The target is the chromosomal replication initiator DnaA from Algicella marina.

Target sequence: MPEQLVFDLGRRVAMGRSDFIASNCNALALLQVEDWRNWPEGKLVLSGPKGAGKTHLAHVFASLTGAEVVAGADLTAGSLPLDAPALVIEDLDQLPPDSAAVAEEQAFHLHNALRQRRAPLLLTGRTPPSRWPLRLPDLASRLMAATVARIEAPDDRLLAAVMRKQFRDRQVNVPEDALDYLVLQIERSFAAAEEMVARLDAAALRDGRDVTKRFAAEFLRKSA

Starting binder: QYLTLEDVLEIMREQLGPLPDNVVEVVREIYEGLERRGVEDIRDFMEDFTQFVITKARARARQ

A model of the two together, with the target as the first chain:
């Protein structure tokens, strides 16, 4: 099976167990998402860097509300989910330049339709809405008024803890110096941590070796 | 090291002045919700916490 499928399974497990050791900021954002009935003007913006957990919280919102999840870039295609009981629009701050104007108009139509039905709208981006490169003034003004829930990328301690647990779940003993080394080598995201664990476990099994700092360093050099 | 509920209330009183009872109630609810989720210290996101308190207290008052 492709590594992406193994990665997806590990991600779902980590998300369920990450609630136990989630960062302080992301726990507050979760409470804000759960409080969707009280959102001012029926909308909330999740703001945070790539890989911080915006998609995880969007799926939590969808499970609570029945929301459809759409990428902002996809709003230039096909029919719009005007009748959805709730909606997530992801990455509205990263629209392709050639289609941004159309996607913004469609997002504005969706915003108005949901507002009229009093259906909640969740939006995600990497920065607060005041910094989004929106061209449509009517859309920009509505989103600048939205409450912003900030989320943060996992810190080194959390990444190490997630990797330690995933190695332990695979019955692989990994010394702390190897974990410390790996944290410095990966992108600061849960997805990167899960992928690295899976790849090192497979490589160690293939080579009949323990996952030591030396083995991890050799593996990463060969992958460059 | 971590902020207690009373520490949080004191910080908010310093920044906002006296807190009405309904605001104190919202602070307690959110603080306890974070505690149940294993959050030990809110120091680094006090501004976000305060904003959520204000938003929720206003929503409750409009009922």
């Amino acid at each position: 099976m492709p590594e992406q499928l193994v990665f997806d399974l590990g991600r779902r497990v980590a998300m369920g167990r990450s609630d136990f050791i989630a960062s302080n900021c992301n726990a507050l954002a979760l409470l804000q998402v759960e409080d969707w009935r009280n959102w001012p003007e029926g909308k909330l913006v999740l703001s945070g860097p790539k890989g911080a957990g915006k998609t995880h919280l969007a799926h939590v919102f969808a499970s609570l509300t029945g929301a459809e999840v759409v990428a902002g870039a996809d709003l230039t295609a096909g029919s719009l989910p005007l009748d959805a009981p709730a909606l997530v629009i992801e990455d509205l701050d990263q629209l392709p330049p050639d289609s941004a104007a159309v996607a913004e108009e469609q997002a504005f139509h969706l915003h108005n339709a949901l507002r009229q039905r009093r259906a909640p709208l969740l939006l995600t981006g990497r920065t607060p809405p005041s910094r989004w490169p929106l061209r449509l003034p009517d859309l920009a003004s509505r989103l600048m008024a939205a409450t912003v829930a900030r989320i943060e990328a996992p810190d080194d301690r959390l990444l190490a803890a997630v990797m330690r647990k995933q190695f332990r779940d695979r019955q692989v003993n990994v010394p702390e110096d190897a974990l410390d080394y790996l944290v410095l080598q990966i992108e600061r995201s849960f997805a990167a941590a899960e992928e690295m664990v899976a790849r090192l476990d497979a490589a160690a099994l293939r080579d009949g070796r323990d996952v030591t700092k030396r083995f991890a360093a050799e593996f990463l050099r060969k992958s460059a | 090291q971590y902020l207690t509920l009373e520490d949080v209330l004191e910080i908010m009183r310093e920044q906002l002045g006296p807190l009405p009872d309904n605001v104190v109630e919202v602070v307690r609810e959110i603080y306890e919700g974070l505690e149940r989720r294993g959050v030990e210290d809110i120091r680094d996101f006090m501004e976000d916490f305060t904003q959520f308190v204000i938003t929720k207290a206003r929503a409750r008052a409009r009922q």

All structures and outcomes described here are computed predictions that no measurement has verified.

The first design applies p.Asp44Glu/p.Gln51Phe to the starting binder, our initial reference. Asp44, in a binder loop, grazes target Arg150, and Gln51, in helix 3, lightly touches target Thr147 and Val148. The pair is predicted to render the binder far less potent at binding the target. No reliable placement emerges, and both mutations are dropped. The slight original contacts explain little, though a bulky ring at 51 might crowd the target strand.

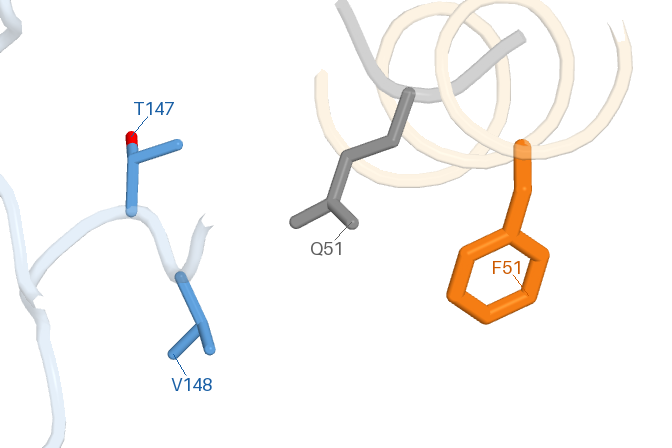
Binder mutation p.Gln51Phe beside target Thr147 and Val148, with the old side chain gray, the new one orange and target residues blue. Throughout, dashed lines are the polar contacts of just the one model drawn; the text follows the consensus of the predictions, so the two can differ.

Next, p.Gln51Thr/p.Phe52Asn changes neighbours in helix 3. Gln51 sits at the edge of the interface, while Phe52 rests against target Leu28, Leu31, Gln32 and Asp35. With these mutations, the complex is expected to be much less stable. Its geometry becomes uncertain, and the reference stays. A small polar amide probably cannot cover the target's leucines as an aromatic ring does, although Thr51 may contribute.

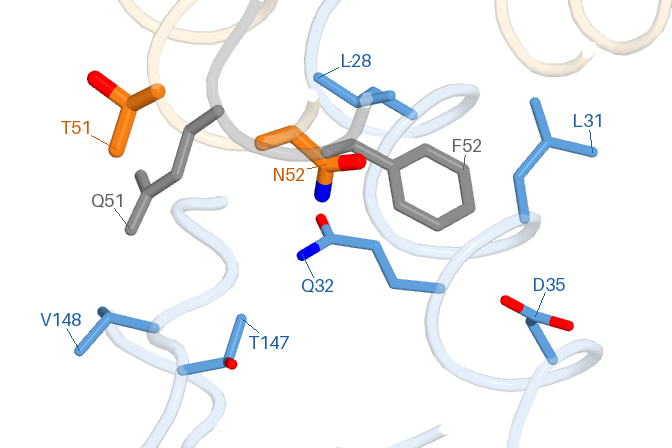
Mutations p.Gln51Thr/p.Phe52Asn with target Leu28, Leu31, Gln32, Asp35, Thr147 and Val148.

In p.Leu34Thr/p.Ala59Thr, threonine replaces Leu34 of helix 2, which lies against target Ala27, Leu28 and Leu31, and Ala59 of helix 3, which meets target Asn38. This binder greatly underperforms the reference in predicted binding. It has no dependable pose and is set aside. Threonine is shorter and more polar than leucine, and its β-branch suits helices poorly, so packing and fold could both suffer.

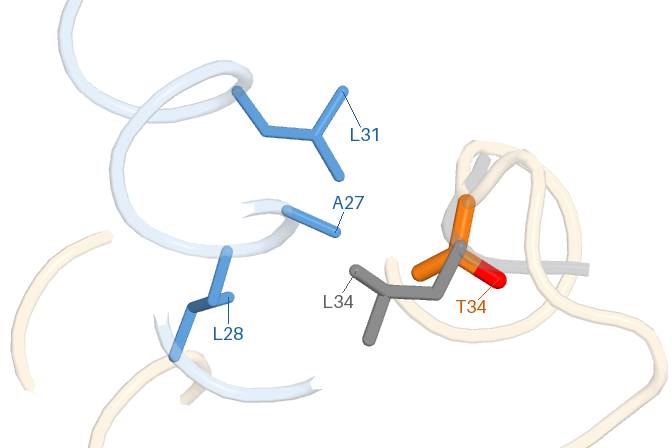
Mutation p.Leu34Thr facing target Ala27, Leu28 and Leu31.

The design p.Leu34Pro/p.Phe45Leu alters the same leucine together with the binder's loop residue Phe45, which covers target Asn24, Cys25 and Leu28. The mutations render the binder far less potent in the model. It cannot be placed with confidence, and neither is kept. Proline lacks the backbone NH that a helix needs and may distort helix 2, while leucine offers less surface than the ring it replaces.

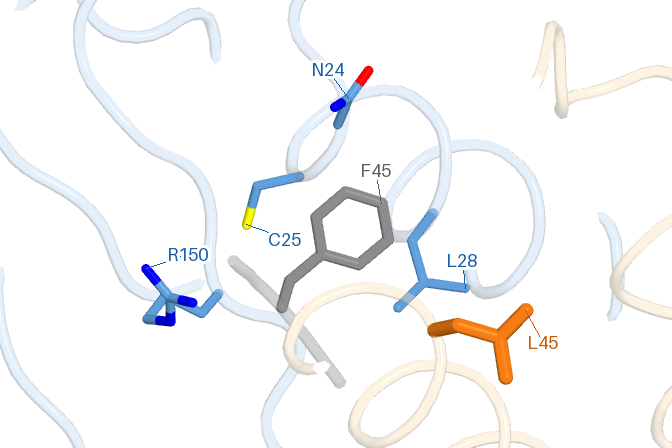
Mutation p.Phe45Leu near target Asn24, Cys25, Leu28 and Arg150.

With p.Val39Thr/p.Phe49Leu, the mutations fall on loop residue Val39, which leans on target Asn24, and on Phe49 of helix 3, which just reaches target Leu28. The computed complex is much less stable. No clear arrangement is found, and the reference is unchanged. Threonine keeps valine's shape but swaps a methyl for a hydroxyl, which may be costly to bury. Phe49 could also support the binder's own core.

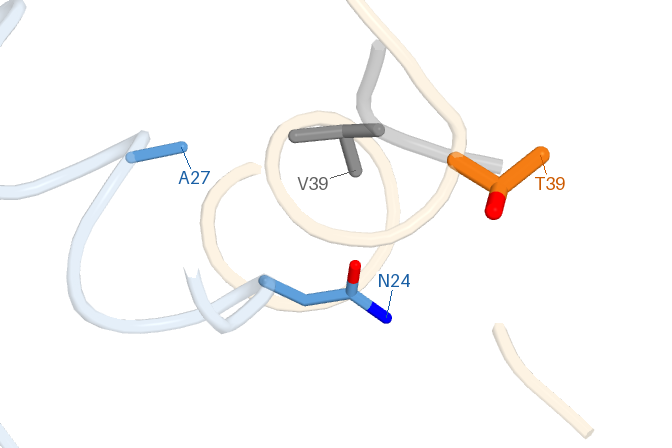
Mutation p.Val39Thr beside target Asn24 and Ala27.

The design p.Tyr2Pro/p.Arg36Gln changes Tyr2, in the binder's N-terminal loop, and Arg36, in helix 2, neither of which keeps steady contact with the target. This binder is predicted to outperform the reference, and becomes the new reference. Pro2 and Gln36 form no lasting contacts either, so the interface does not explain the gain. Proline might stiffen the start of the chain, but the two effects cannot be separated.

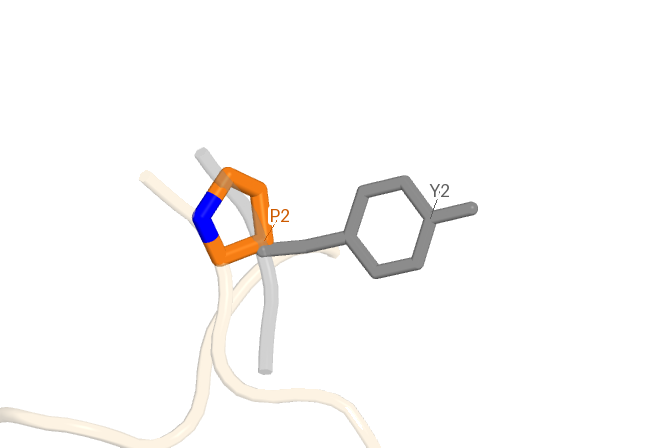
Mutation p.Tyr2Pro, with no target residue near enough to be drawn.

On this background comes p.Ile30His/p.Phe45Val/p.Phe49Met. Ile30 of helix 2 skims target Leu28 and Leu31, and Phe49 skims Leu28. Phe45 now lies against target Asn24, Cys25, Arg150 and Glu152. The trio is expected to make the binder far less potent. The pose is unresolved, and all three are discarded. Valine is probably too short to span the site at 45, and the other mutations may loosen the nonpolar packing opposite Leu28.

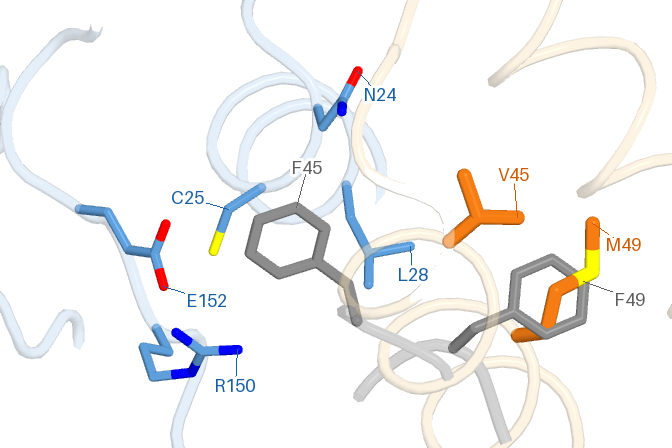
Mutations p.Phe45Val/p.Phe49Met with target Asn24, Cys25, Leu28, Arg150 and Glu152.

In p.Ile30Asp/p.Ala59Gly, the binder exchanges the isoleucine bordering target Leu28 and Leu31 and the alanine that meets target Asn38. Assuming it acquires both mutations, the complex is predicted to be much less stable. No trustworthy pose results, so the reference holds. A carboxylate beside leucines is likely to be poorly solvated, while glycine removes the methyl facing Asn38 and tends to weaken helices.

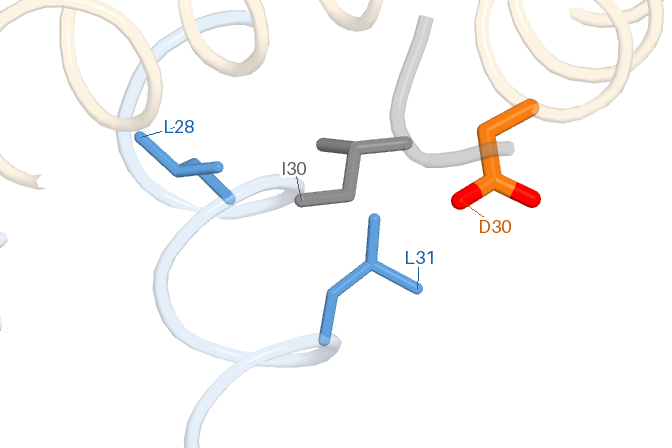
Mutation p.Ile30Asp near target Leu28 and Leu31.

The design p.Asp48Ser/p.Lys56Phe replaces two charged residues of helix 3. Asp48 forms a salt bridge with target Arg150, and Lys56 both lies against and pairs with target Asp35. This binder falls far short of the reference in modelled binding. Its position is uncertain, and it is not retained. Serine may be too short to offer Arg150 a substitute interaction, and phenylalanine would confront an acidic side chain with a nonpolar ring.

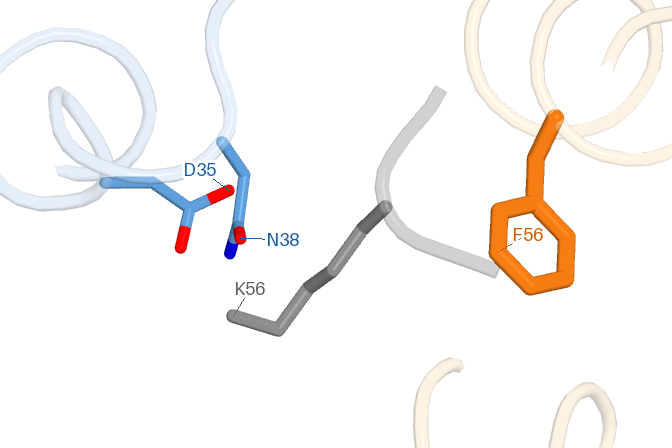
Mutation p.Lys56Phe beside target Asp35 and Asn38.

The pair p.Phe52Asn/p.Ala59Leu again changes the ring that covers target Leu28, Leu31, Gln32 and Asp35, this time along with the alanine at target Asn38. It renders the binder far less potent by prediction. No credible pose appears, and the pair is dropped. Asn52 gives the same result with a different partner, which points toward lost nonpolar packing, though Leu59 could also be too large for its place.

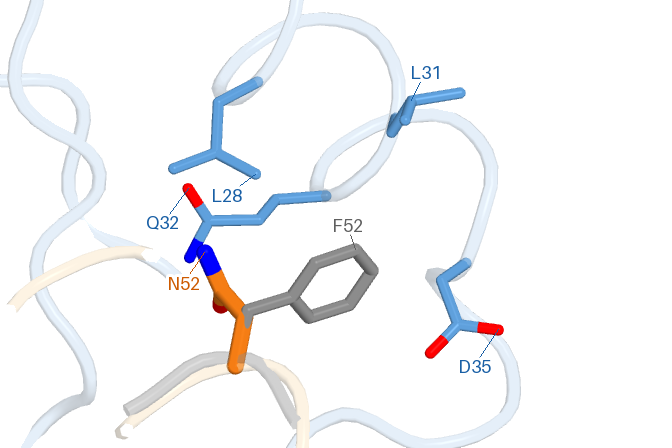
Mutation p.Phe52Asn facing target Leu28, Leu31, Gln32 and Asp35.

With p.Asp48Tyr/p.Phe49Leu, adjacent binder residues change: the salt-bridge partner of target Arg150 and the ring at the edge of target Leu28. The resulting complex is expected to be much less stable. The model cannot settle on a placement, and the reference stands. A rigid tyrosine ring may fit badly at 48. Leu49 also appeared in an earlier weakened design, so it remains a possible cause.

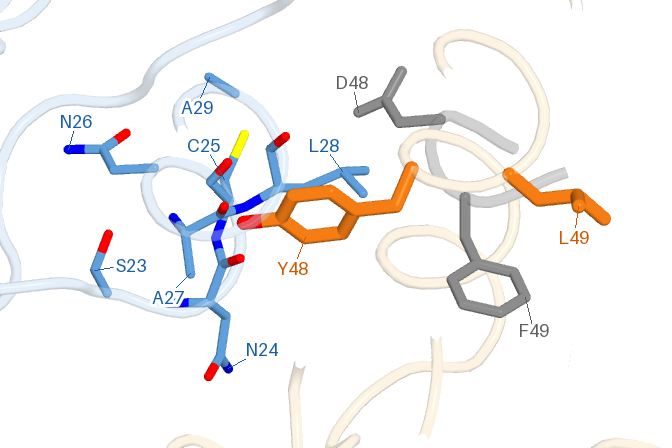
Mutations p.Asp48Tyr/p.Phe49Leu near the target stretch from Ser23 to Ala29.

The design p.Asp44Gln/p.Phe52Trp removes the charge of the loop aspartate grazing target Arg150 and enlarges the ring on target Leu28, Leu31, Gln32 and Asp35. This binder greatly underperforms the reference in computed binding. It lacks a well-defined pose and is left behind. Aromatic character alone may be insufficient at 52, where an indole could overfill the site. Alternatively, Asp44 may help to shape the binder's loop.

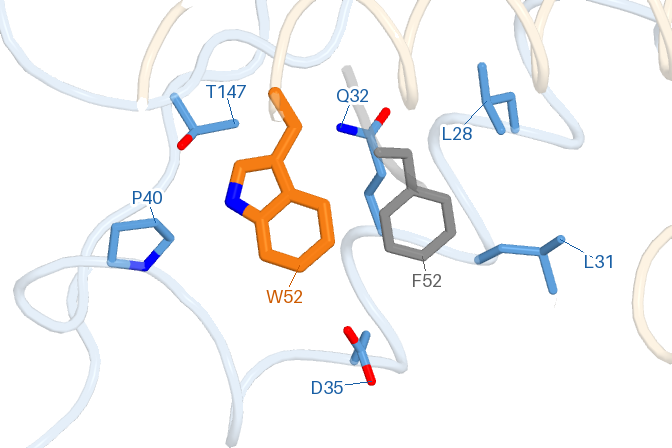
Mutation p.Phe52Trp among target Leu28, Leu31, Gln32, Asp35, Pro40 and Thr147.

In p.Asp41Gln/p.Ala59Leu, the binder changes loop residue Asp41, whose backbone hydrogen-bonds to target Asn24, and the alanine touching target Asn38. These mutations are predicted to leave it far less potent. There is no reliable structure for the complex, and neither is carried forward. Glutamine could in principle make the same backbone bond, so an altered loop shape or crowding by Leu59 seems a likelier explanation.

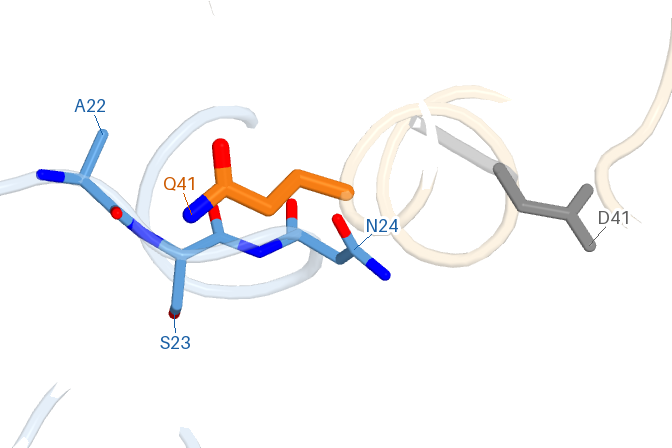
Mutation p.Asp41Gln beside target Ala22, Ser23 and Asn24.

The design p.Gly33Ala/p.Thr55Ile changes Gly33 of helix 2, in faint contact with target Leu31, and Thr55 of helix 3, which rests on target Pro40. With both mutations, the modelled complex is more stable, and this becomes the reference. Ala33 now presses on Leu31, while Ile55 keeps Pro40 and also reaches target Thr147. Binder Phe45 regains target Leu28 and loses Glu152. Both mutations add nonpolar surface, and alanine favors helix more than glycine does, so either could supply the gain.

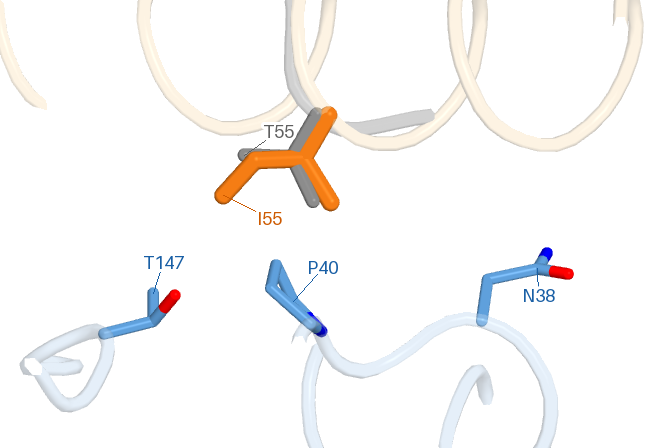
Mutation p.Thr55Ile with target Asn38, Pro40 and Thr147.

Next, p.Phe52Ser/p.Ile55Met replaces the binder's ring on target Leu28, Leu31, Gln32 and Asp35 and its new isoleucine on target Pro40 and Thr147. This binder is predicted to underperform the reference by a wide margin. Its placement is doubtful, and both mutations are discarded. Serine would leave the leucines largely uncovered, as asparagine would, and flexible methionine may fit less snugly than isoleucine.

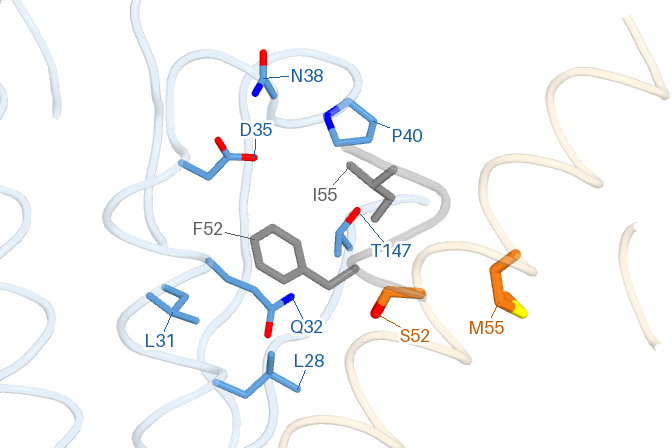
Mutations p.Phe52Ser/p.Ile55Met with target Leu28, Leu31, Gln32, Asp35, Pro40 and Thr147.

The design p.Glu40Asp/p.Phe45Trp/p.Asp48Gln changes Glu40, a loop residue brushing target Asn24, along with Phe45, on target Asn24, Cys25 and Leu28, and Asp48, paired with target Arg150. Together they render the binder more potent in the prediction, and all three enter the reference.

Asp40 still only brushes Asn24. Trp45 hydrogen-bonds to the backbone of Asn24 and spreads over target Asn24, Cys25, Arg150, Ile151 and Glu152. Gln48 gives up the salt bridge but lies against target Leu28, Ala149 and Arg150, hydrogen-bonding to Gln32 and to the backbone of Arg150. Elsewhere, binder Arg37 gains target Ala22 and binder Val39 gains target Ser23 and Ala27, while binder Leu34 loses target Leu28. The broad indole, with its NH donor, and the longer amide plausibly outweigh the lost charge pair, though no mutation is tested alone.

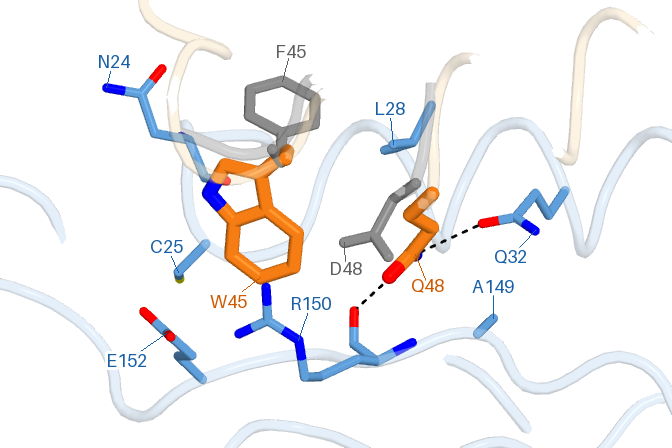
Mutations p.Phe45Trp/p.Asp48Gln with target Asn24, Cys25, Leu28, Gln32, Ala149, Arg150 and Glu152.

In p.Arg37Lys/p.Ile55Pro, the binder changes Arg37 of helix 2, which lies on target Ala22 and Leu30 and forms a salt bridge with target Glu34, and Ile55, on target Pro40 and Thr147. The complex is expected to be much less stable. No convincing pose remains, and the reference is kept. Proline probably disrupts helix 3. Lysine preserves the charge at 37 but lacks arginine's flat guanidinium group, which may also matter.

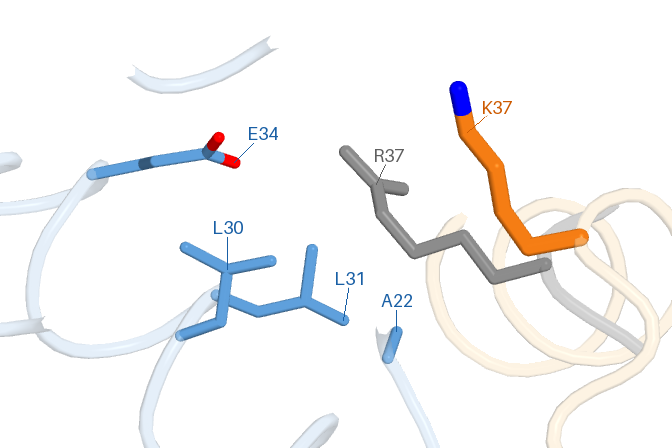
Mutation p.Arg37Lys beside target Ala22, Leu30, Leu31 and Glu34.

The best design overall carries p.Tyr2Pro/p.Gly33Ala/p.Arg36Gln/p.Glu40Asp/p.Phe45Trp/p.Asp48Gln/p.Thr55Ile. Its interface is modelled with confidence, and its predicted binding is far better than that of the starting binder.

Final binder: QPLTLEDVLEIMREQLGPLPDNVVEVVREIYEALEQRGVDDIRDWMEQFTQFVIIKARARARQ

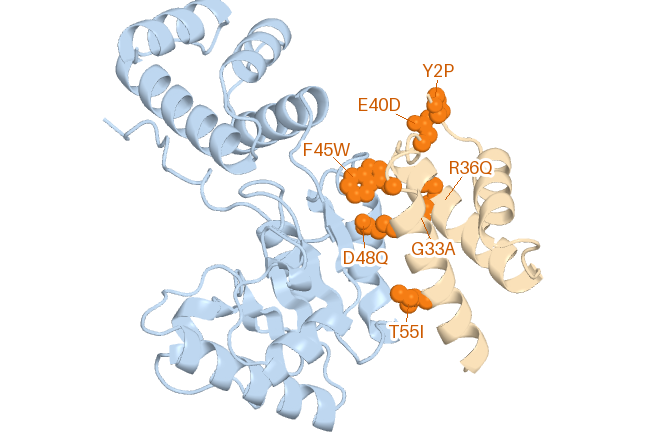
The whole final complex, with the target pale blue, the binder pale orange and the side chains that differ from the start as orange spheres.

The predictions favor a binder that covers Ala27, Leu28 and Leu31 of the target helix with nonpolar side chains: Ala33, Leu34, Phe49 and Phe52, with Val39 extending onto the preceding target loop. Between that loop and the target strand bearing Arg150, they favor a large aromatic at binder position 45, with tryptophan in the best design, and a glutamine at 48 that can hydrogen-bond to side chain and backbone alike. A salt bridge to Arg150 appears dispensable in that setting. At the margins, they favor binder Arg37 and Lys56 opposite target Glu34 and Asp35, Ile55 against target Pro40 and Thr147, and a small Ala59 at target Asn38.

The predictions disfavor proline within the binder's contact helices, polar or charged residues at 30 and 34, smaller side chains at 45 and 49, and either a small polar residue or tryptophan at 52. Every design combines mutations, so these preferences for individual positions remain inferences.